Q: The target is a DUF4174 domain-containing protein from the Chryseobacterium group, and the binder is a nanobody.

Target sequence: MILIFGSSKISAQKVYYTKFKNDADLVIYITKDKSKADLIVKKVSHNDEVKPGFWKEAKLEADAELIVFISKQNTTDIKKVYFTKFGDEVKF

Starting nanobody: QLQLVESGGGLVQPGGSLRLSCEASGFTFSIANMAWYRQAPGKQRELVAFISRYGIINYADSVKGRFTISRDNAKNTVYLQMNSLRPEDTAIYYCARVYYLDDVFNVHYWGKGTPVTVSS

The predicted pose of the binder on its target:
């Protein structure tokens, strides 16, 4: 993790999906409509693929840089995420 | 439900010290990234110090060497030890739970703030 004041670069995005909304950094709704998404993200399997908008699932909560709760309800305020299979579509 | 309660602010002379505390509840504290922000009158809130869930620490240049952030996961508390205080450190200090997205810190939740005044 690269962490600096002001402009900074996220060097890795390991994500843990929590069952507890109150533990989440970010609450998201997964949309299947790319045009409605706030974030377009590609899921990756290997550490060397991890970069902004390319999320690797962390197996342990303590290893994650971002703790995410997936809501089943699409409310107006919720961050909407589309998972793409194509890296050139990533919008982060 | 989620709550951050700051304490330890007050009036102090230049060159003095204060220790701020922030007690957290309503979430699993040990996995949270925590920060201290401050807001002087008429200015925007600014990030002062950061401590990650991993214990990685960073400071604003203006406080580096004078302020120390720490955490006690057993007490659900984050601290800010402020030494060699200057009048320009006068501000309301806010505890915050933060996360990193879009190359910036994002604030998940703000505390109520604790005022610090540094004057002769």
């Amino acid at each position: 993790m690269i962490l600096i004041f002001g402009s900074s670069k996220i060097s890795a995005q390991k994500v843990y999906y929590t069952k507890f909304k109150n533990d989440a950094d970010l609450v998201i709704y997964i949309t299947k409509d790319k045009s409605k998404a706030d974030l377009i993200v590609k899921k990756v399997s290997h550490n060397d693929e991890v970069k902004p908008g390319f999320w690797k699932e962390a197996k342990l909560e303590a290893d994650a840089e971002l703790i995410v709760f997936i809501s089943k309800q699409n409310t107006t305020d919720i961050k909407k995420v589309y998972f793409t299979k194509f890296g050139d579509e990533v919008k982060f | 439900q989620l709550q951050l309660v700051e304490s330890g602010g007050g009036l102090v002379q230049p060159g003095g010290s204060l220790r701020l505390s922030c007690e957290a509840s309503g979430f699993t504290f040990s996995i949270a990234n925590m920060a201290w922000y401050r807001q002087a009158p008429g200015k925007q809130r600014e990030l002062v110090a950061f401590i990650s869930r991993y214990g990685i620490i960073n400071y604003a240049d203006s406080v580096k060497g004078r302020f120390t952030i720490s955490r006690d996961n057993a007490k659900n508390t984050v601290y800010l030890q402020m030494n060699s205080l200057r009048p320009e450190d006068t501000a309301i200090y806010y505890c915050a739970r933060v996360y990193y997205l879009d190359d910036v810190f994002n604030v998940h939740y703000w505390g109520k703030g604790t005022p610090v005044t540094v004057s002769s």

Where do they meet?

A: The modelled site combines an acidic patch around target D23 and D25, backbone around A62, and hydrophobic residues including F5, L66 and F92. Numbering is sequential along each chain. Every structure and effect described here is computed, not measured.

Q: Binder T28 hydrogen-bonds to target D23, and binder L101 rests against target F92. Does T28R+L101R undermine the starting design?

A: Yes, predicted binding falls. No reliable pose emerges, so the effects of the two arginines cannot be separated.

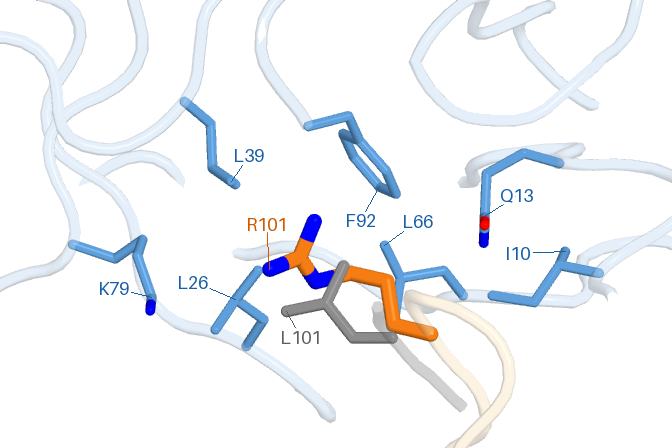
L101R is overlaid on the earlier pose near target L26, L39 and F92, with the old side chain gray, the new orange and target residues blue. These views use one predicted model apiece and draw its polar contacts as dashes; the text follows the consensus of the predictions, so the two can differ.

Q: Binder Y59 grazes target F5, while binder Y99 lies against target D25, L26 and L66. Is Y59M+Y99N a gain-of-binding variant?

A: No, it is predicted to lose binding. Its placement is uncertain, though losing the ring at 99 may cost packing.

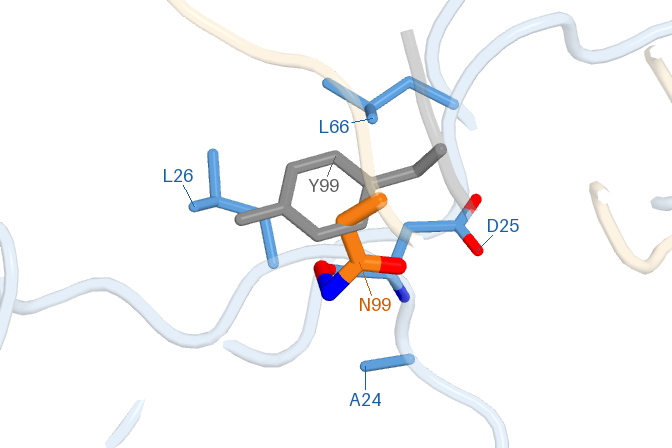
Y99N is shown beside target D25, L26 and L66.

Q: Binder Y100 contacts target L3. Imagine changing only that residue, with Y100W. How would affinity compare?

A: Predicted affinity is much higher, making this the best design so far. The W100 backbone hydrogen-bonds to target Q13, and binder L2 gains contact with target N22, although binder R53 and R97 give up some contacts. The larger ring may seat the CDR3 loop better.

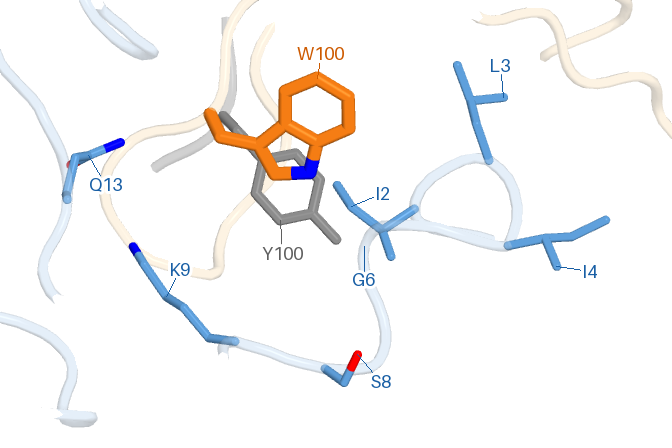
Y100W is shown with target I2, L3, I4 and Q13.

Q: Binder Y54 hydrogen-bonds to the backbone of target A62. Binder R97 bonds to the target's D23 backbone and forms a salt bridge with its D25. Would Y54M+R97S raise or lower binding?

A: Lower it sharply, the prediction says, with no dependable pose. Methionine lacks the hydroxyl and serine lacks the charge and reach, so either could contribute.

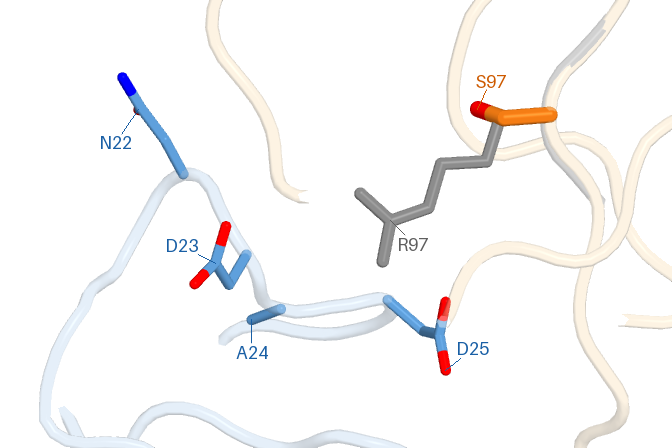
R97S is overlaid on the earlier pose near target D23 and D25.

Q: The backbone of binder G26 bonds to target N22. Is G26Y+R97L, which also replaces that salt-bridging arginine, likely to be harmful?

A: Yes, it is expected to be very harmful, and the binding geometry is unresolved. Leucine cannot pair with target D25, though bulk at 26 may also matter.

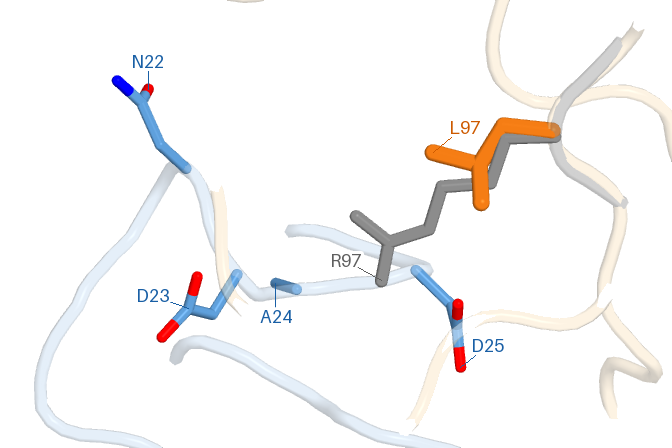
R97L is overlaid on the earlier pose near target N22, D23 and D25.

Q: R97K alone keeps a positive charge where arginine meets target D23 and D25. Does it undermine the best design so far?

A: Yes, modelled binding drops. Lysine keeps the salt bridge but loses the bond to the target's D23 backbone, and binder H108 loses its bond to the target's D25 backbone. Charge alone seems insufficient without arginine's branched hydrogen-bonding tip.

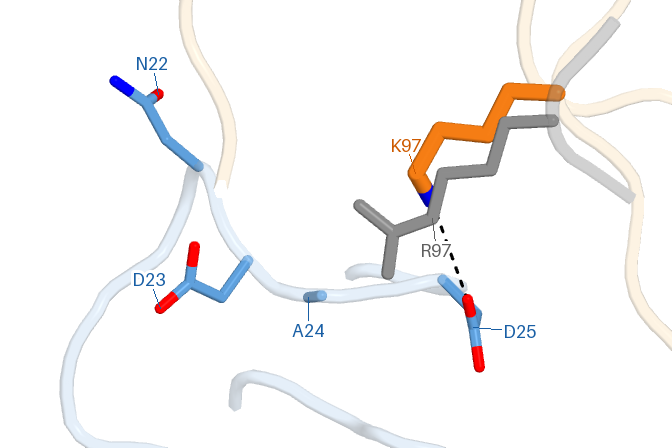
R97K is shown beside target D23, A24 and D25.

Q: Binder D102 hydrogen-bonds with target K9, Q13, G53 and W55 and touches P52, while binder H108 engages target D25. Should D102N+H108N count as a gain?

A: Yes, it gains predicted binding, and both substitutions are kept. N102 retains the bonds to target Q13, G53 and W55 and contacts F92. N108 bonds to the target's A24 backbone. Removing a negative charge or improving the fit at 108 could explain it.

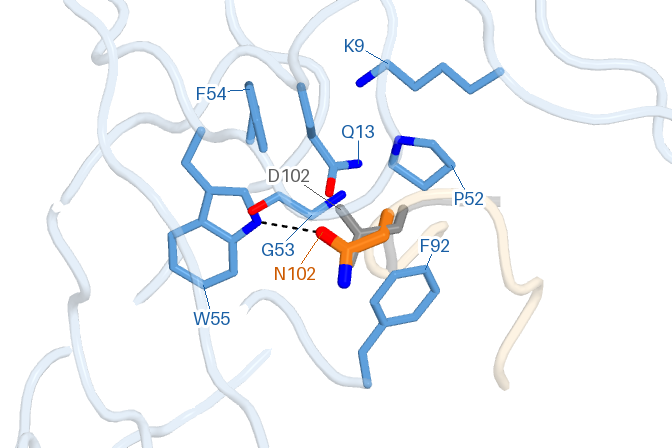
D102N is shown among target Q13, G53, W55 and F92.

Q: Binder Y54 bonds to target A62, and binder Y99 covers target D25 and L66. How would affinity compare with Y54H+Y99V?

A: Computed affinity is lower. The pose shifts, H54 only brushes the target, V99 misses target L66, and binder W100 loses its bond to target Q13. Both replacements may be too short.

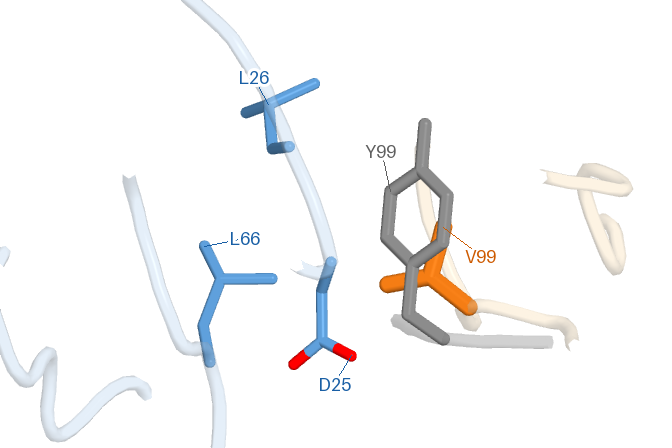
Y99V is shown beside target D25, L26 and L66.

Q: Would R97Y, putting a ring where arginine holds target D23 and D25, raise or lower binding?

A: It is predicted to lower it greatly. No trustworthy pose results, but tyrosine cannot form the salt bridge, which probably matters at this acidic patch.

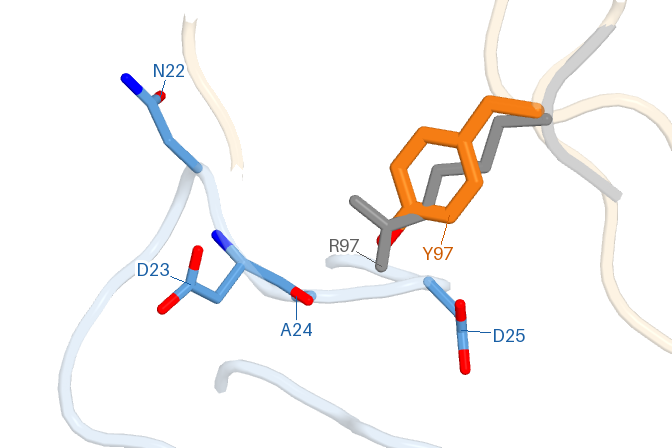
R97Y is overlaid on the earlier pose near target D23 and D25.

Q: Binder N102 meets target Q13, G53, W55 and F92. Is changing it along with that same arginine, as R97K+N102Y, likely to hurt?

A: Yes, predicted binding weakens. K97 bonds to the target's A24 backbone and has no salt bridge. Y102 lies against target P52 and F92 without the Q13 bond. Since R97K hurts alone, the tyrosine's share is unclear.

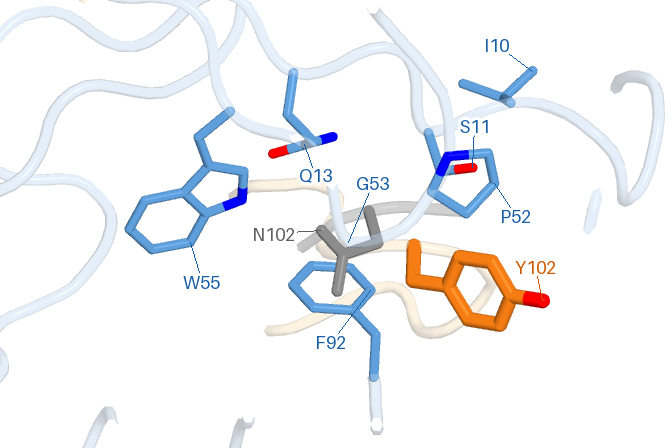
N102Y is shown with target Q13, P52 and F92.

Q: Does N102M alone, giving up the amide's bonds to target G53 and W55, undermine the interface?

A: No, it keeps pace in the prediction, though N102 stays. Methionine preserves the backbone bond to target Q13 and nestles against P52, G53, W55 and F92. The side-chain hydrogen bonds appear dispensable.

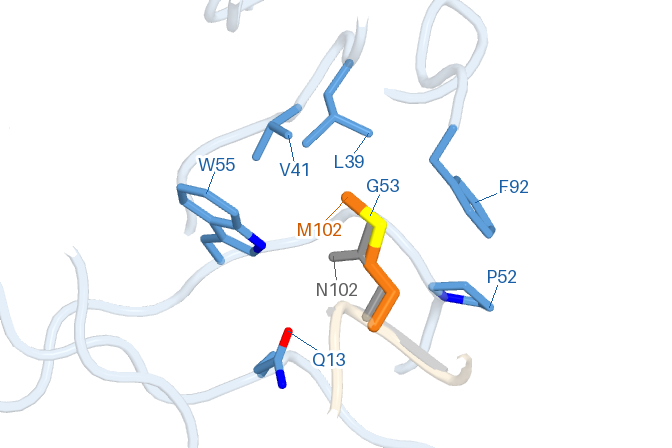
N102M is shown among target Q13, P52, W55 and F92.

Q: Binder G26 and W100 bond through their backbones to target N22 and Q13, respectively. Is G26S+W100I a gain-of-binding variant?

A: No, it loses modelled binding. S26 keeps its bond, but I100 only skims target Q13 and L66, and binder L2 leaves target N22. Losing the large ring is a plausible cause, though this round does not isolate it.

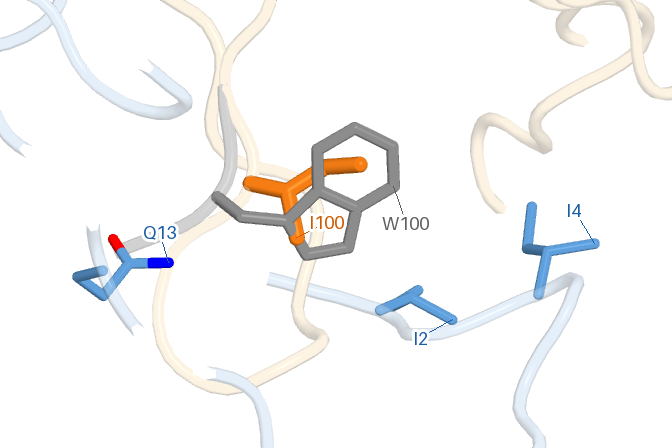
W100I is shown beside target I2, I4 and Q13.

Q: Imagine Y54I+Y99N, replacing the tyrosines that meet target A62, D25 and L66. How would affinity compare?

A: Expected affinity is lower. I54 touches target A62 without a hydrogen bond, while N99 still reaches target D25 and L66. The missing hydroxyl at 54 or the smaller surface at 99 may be responsible.

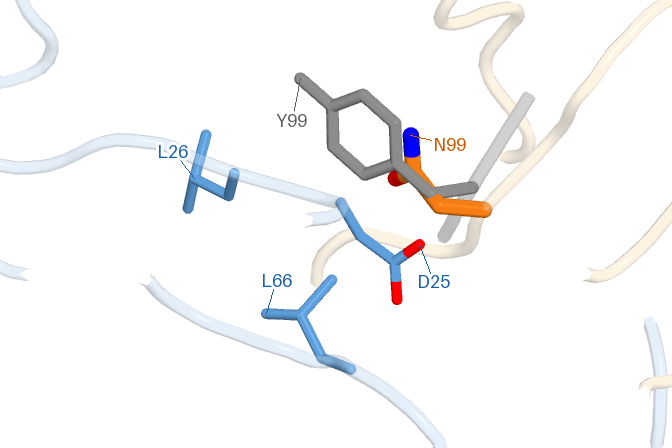
Y99N is shown with target D25, L26 and L66.

Q: Binder I31 sits against target D23, E61 and I67. Would I31V raise or lower binding?

A: Neither, by the prediction, so I31 stays. Valine lets go of target D23 but keeps E61 and I67, and binder I56 picks up target M1. A smaller branched side chain apparently suffices.

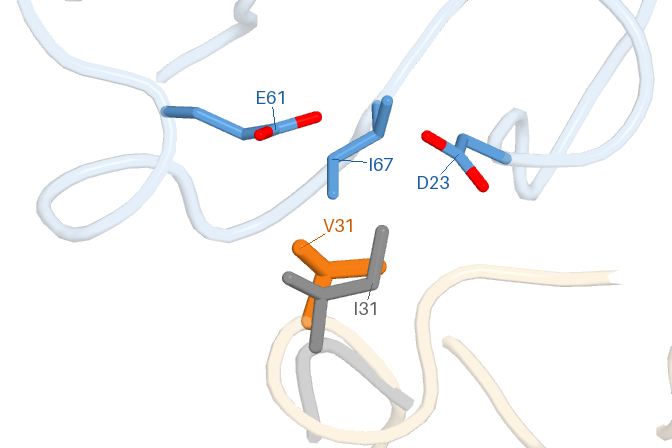
I31V is shown beside target D23, E61 and I67.

Q: Binder R53 bonds to the backbone of target E61 and A64, while binder R97 holds target D23 and D25. Is R53V+R97S likely to be harmful?

A: Yes, predicted binding falls steeply, with no clear pose. Removing both arginines probably strips polar anchors from an acidic surface, but the part R53V plays is unknown.

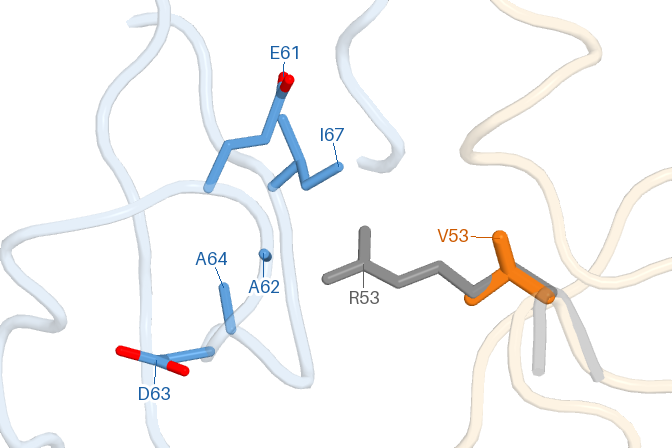
R53V is overlaid on the earlier pose near target E61, A64 and I67.

Q: Binder Y59 has no consistent target contact, and binder N102 still meets target Q13, G53, W55 and F92. Does Y59L+N102G undermine the best design so far?

A: No, it improves predicted binding, and both substitutions are kept. L59 just grazes target F5. G102 retains only its backbone bond to target Q13, while binder L101 trades target L26 for F92. Glycine may ease the loop's turn, but the contacts do not clearly explain the gain or assign the credit.

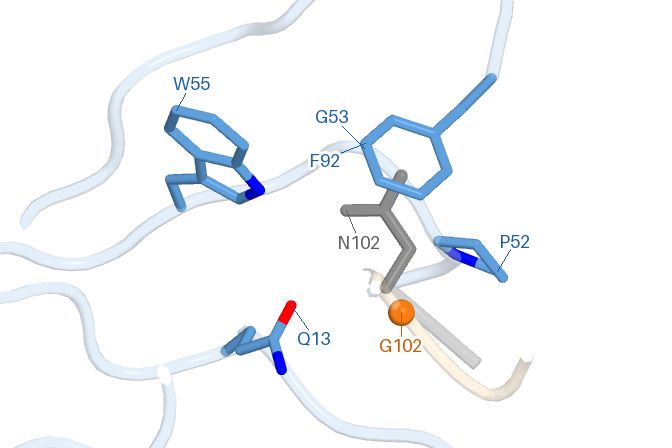
N102G is shown with target Q13, G53, W55 and F92.

Q: Binder R53 and Y54 bond to the target backbone at E61, A62 and A64. Would R53L+Y54L gain binding?

A: No, the predicted loss is large, and the pose is uncertain. Leucine side chains cannot donate hydrogen bonds, a likely problem against this stretch of backbone.

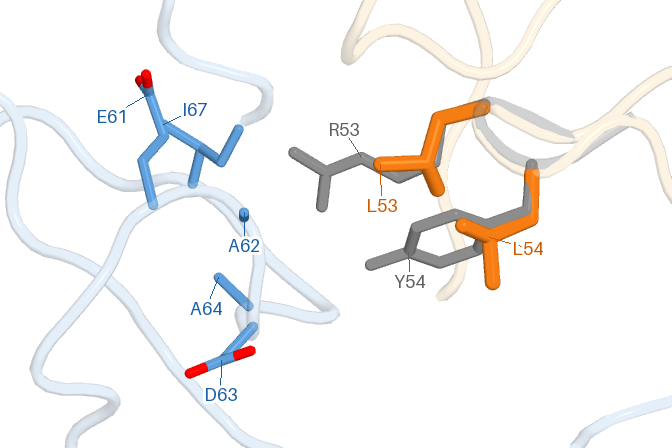
R53L+Y54L is overlaid on the earlier pose near target E61, A62 and A64.

Q: Which variant ranks highest overall?

A: The one carrying Y59L+Y100W+D102G+H108N relative to the start. It has a confidently modelled interface and far better predicted binding than the starting design.

Its sequence: QLQLVESGGGLVQPGGSLRLSCEASGFTFSIANMAWYRQAPGKQRELVAFISRYGIINLADSVKGRFTISRDNAKNTVYLQMNSLRPEDTAIYYCARVYWLGDVFNVNYWGKGTPVTVSS

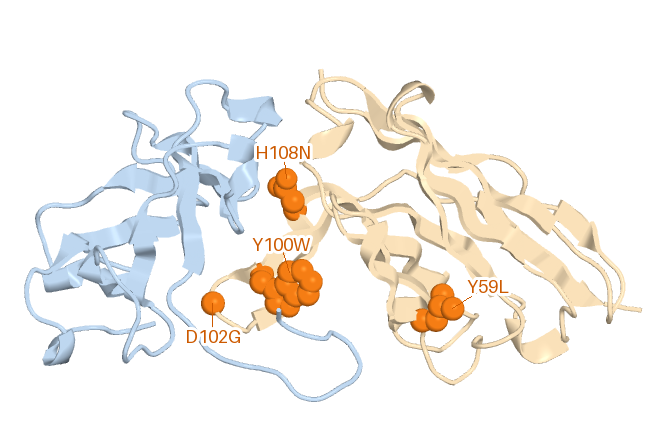
The final complex shows the target in pale blue and the binder in pale orange, with side chains that differ from the start as orange spheres.

Q: What does this target want from a binder?

A: The predictions favor arginine at binder position 97, pairing with target D25 while bonding to the neighboring backbone. Even lysine falls short. They also favor tryptophan at 100, which in the final model lies against target I2 and I4 while its backbone bonds to Q13.

Hydrogen-bond donors at binder 53 and 54 and an aromatic ring at 99 appear worth keeping, though that evidence comes from paired substitutions. Binder 31 accepts isoleucine or valine. Binder 102 tolerates varied residues that preserve its backbone bond to target Q13, with glycine present in the top design alongside binder L59 and N108.

The predictions disfavor replacing binder R97, shrinking the rings at 99 and 100, and presenting purely hydrophobic side chains to the target backbone from E61 to A64.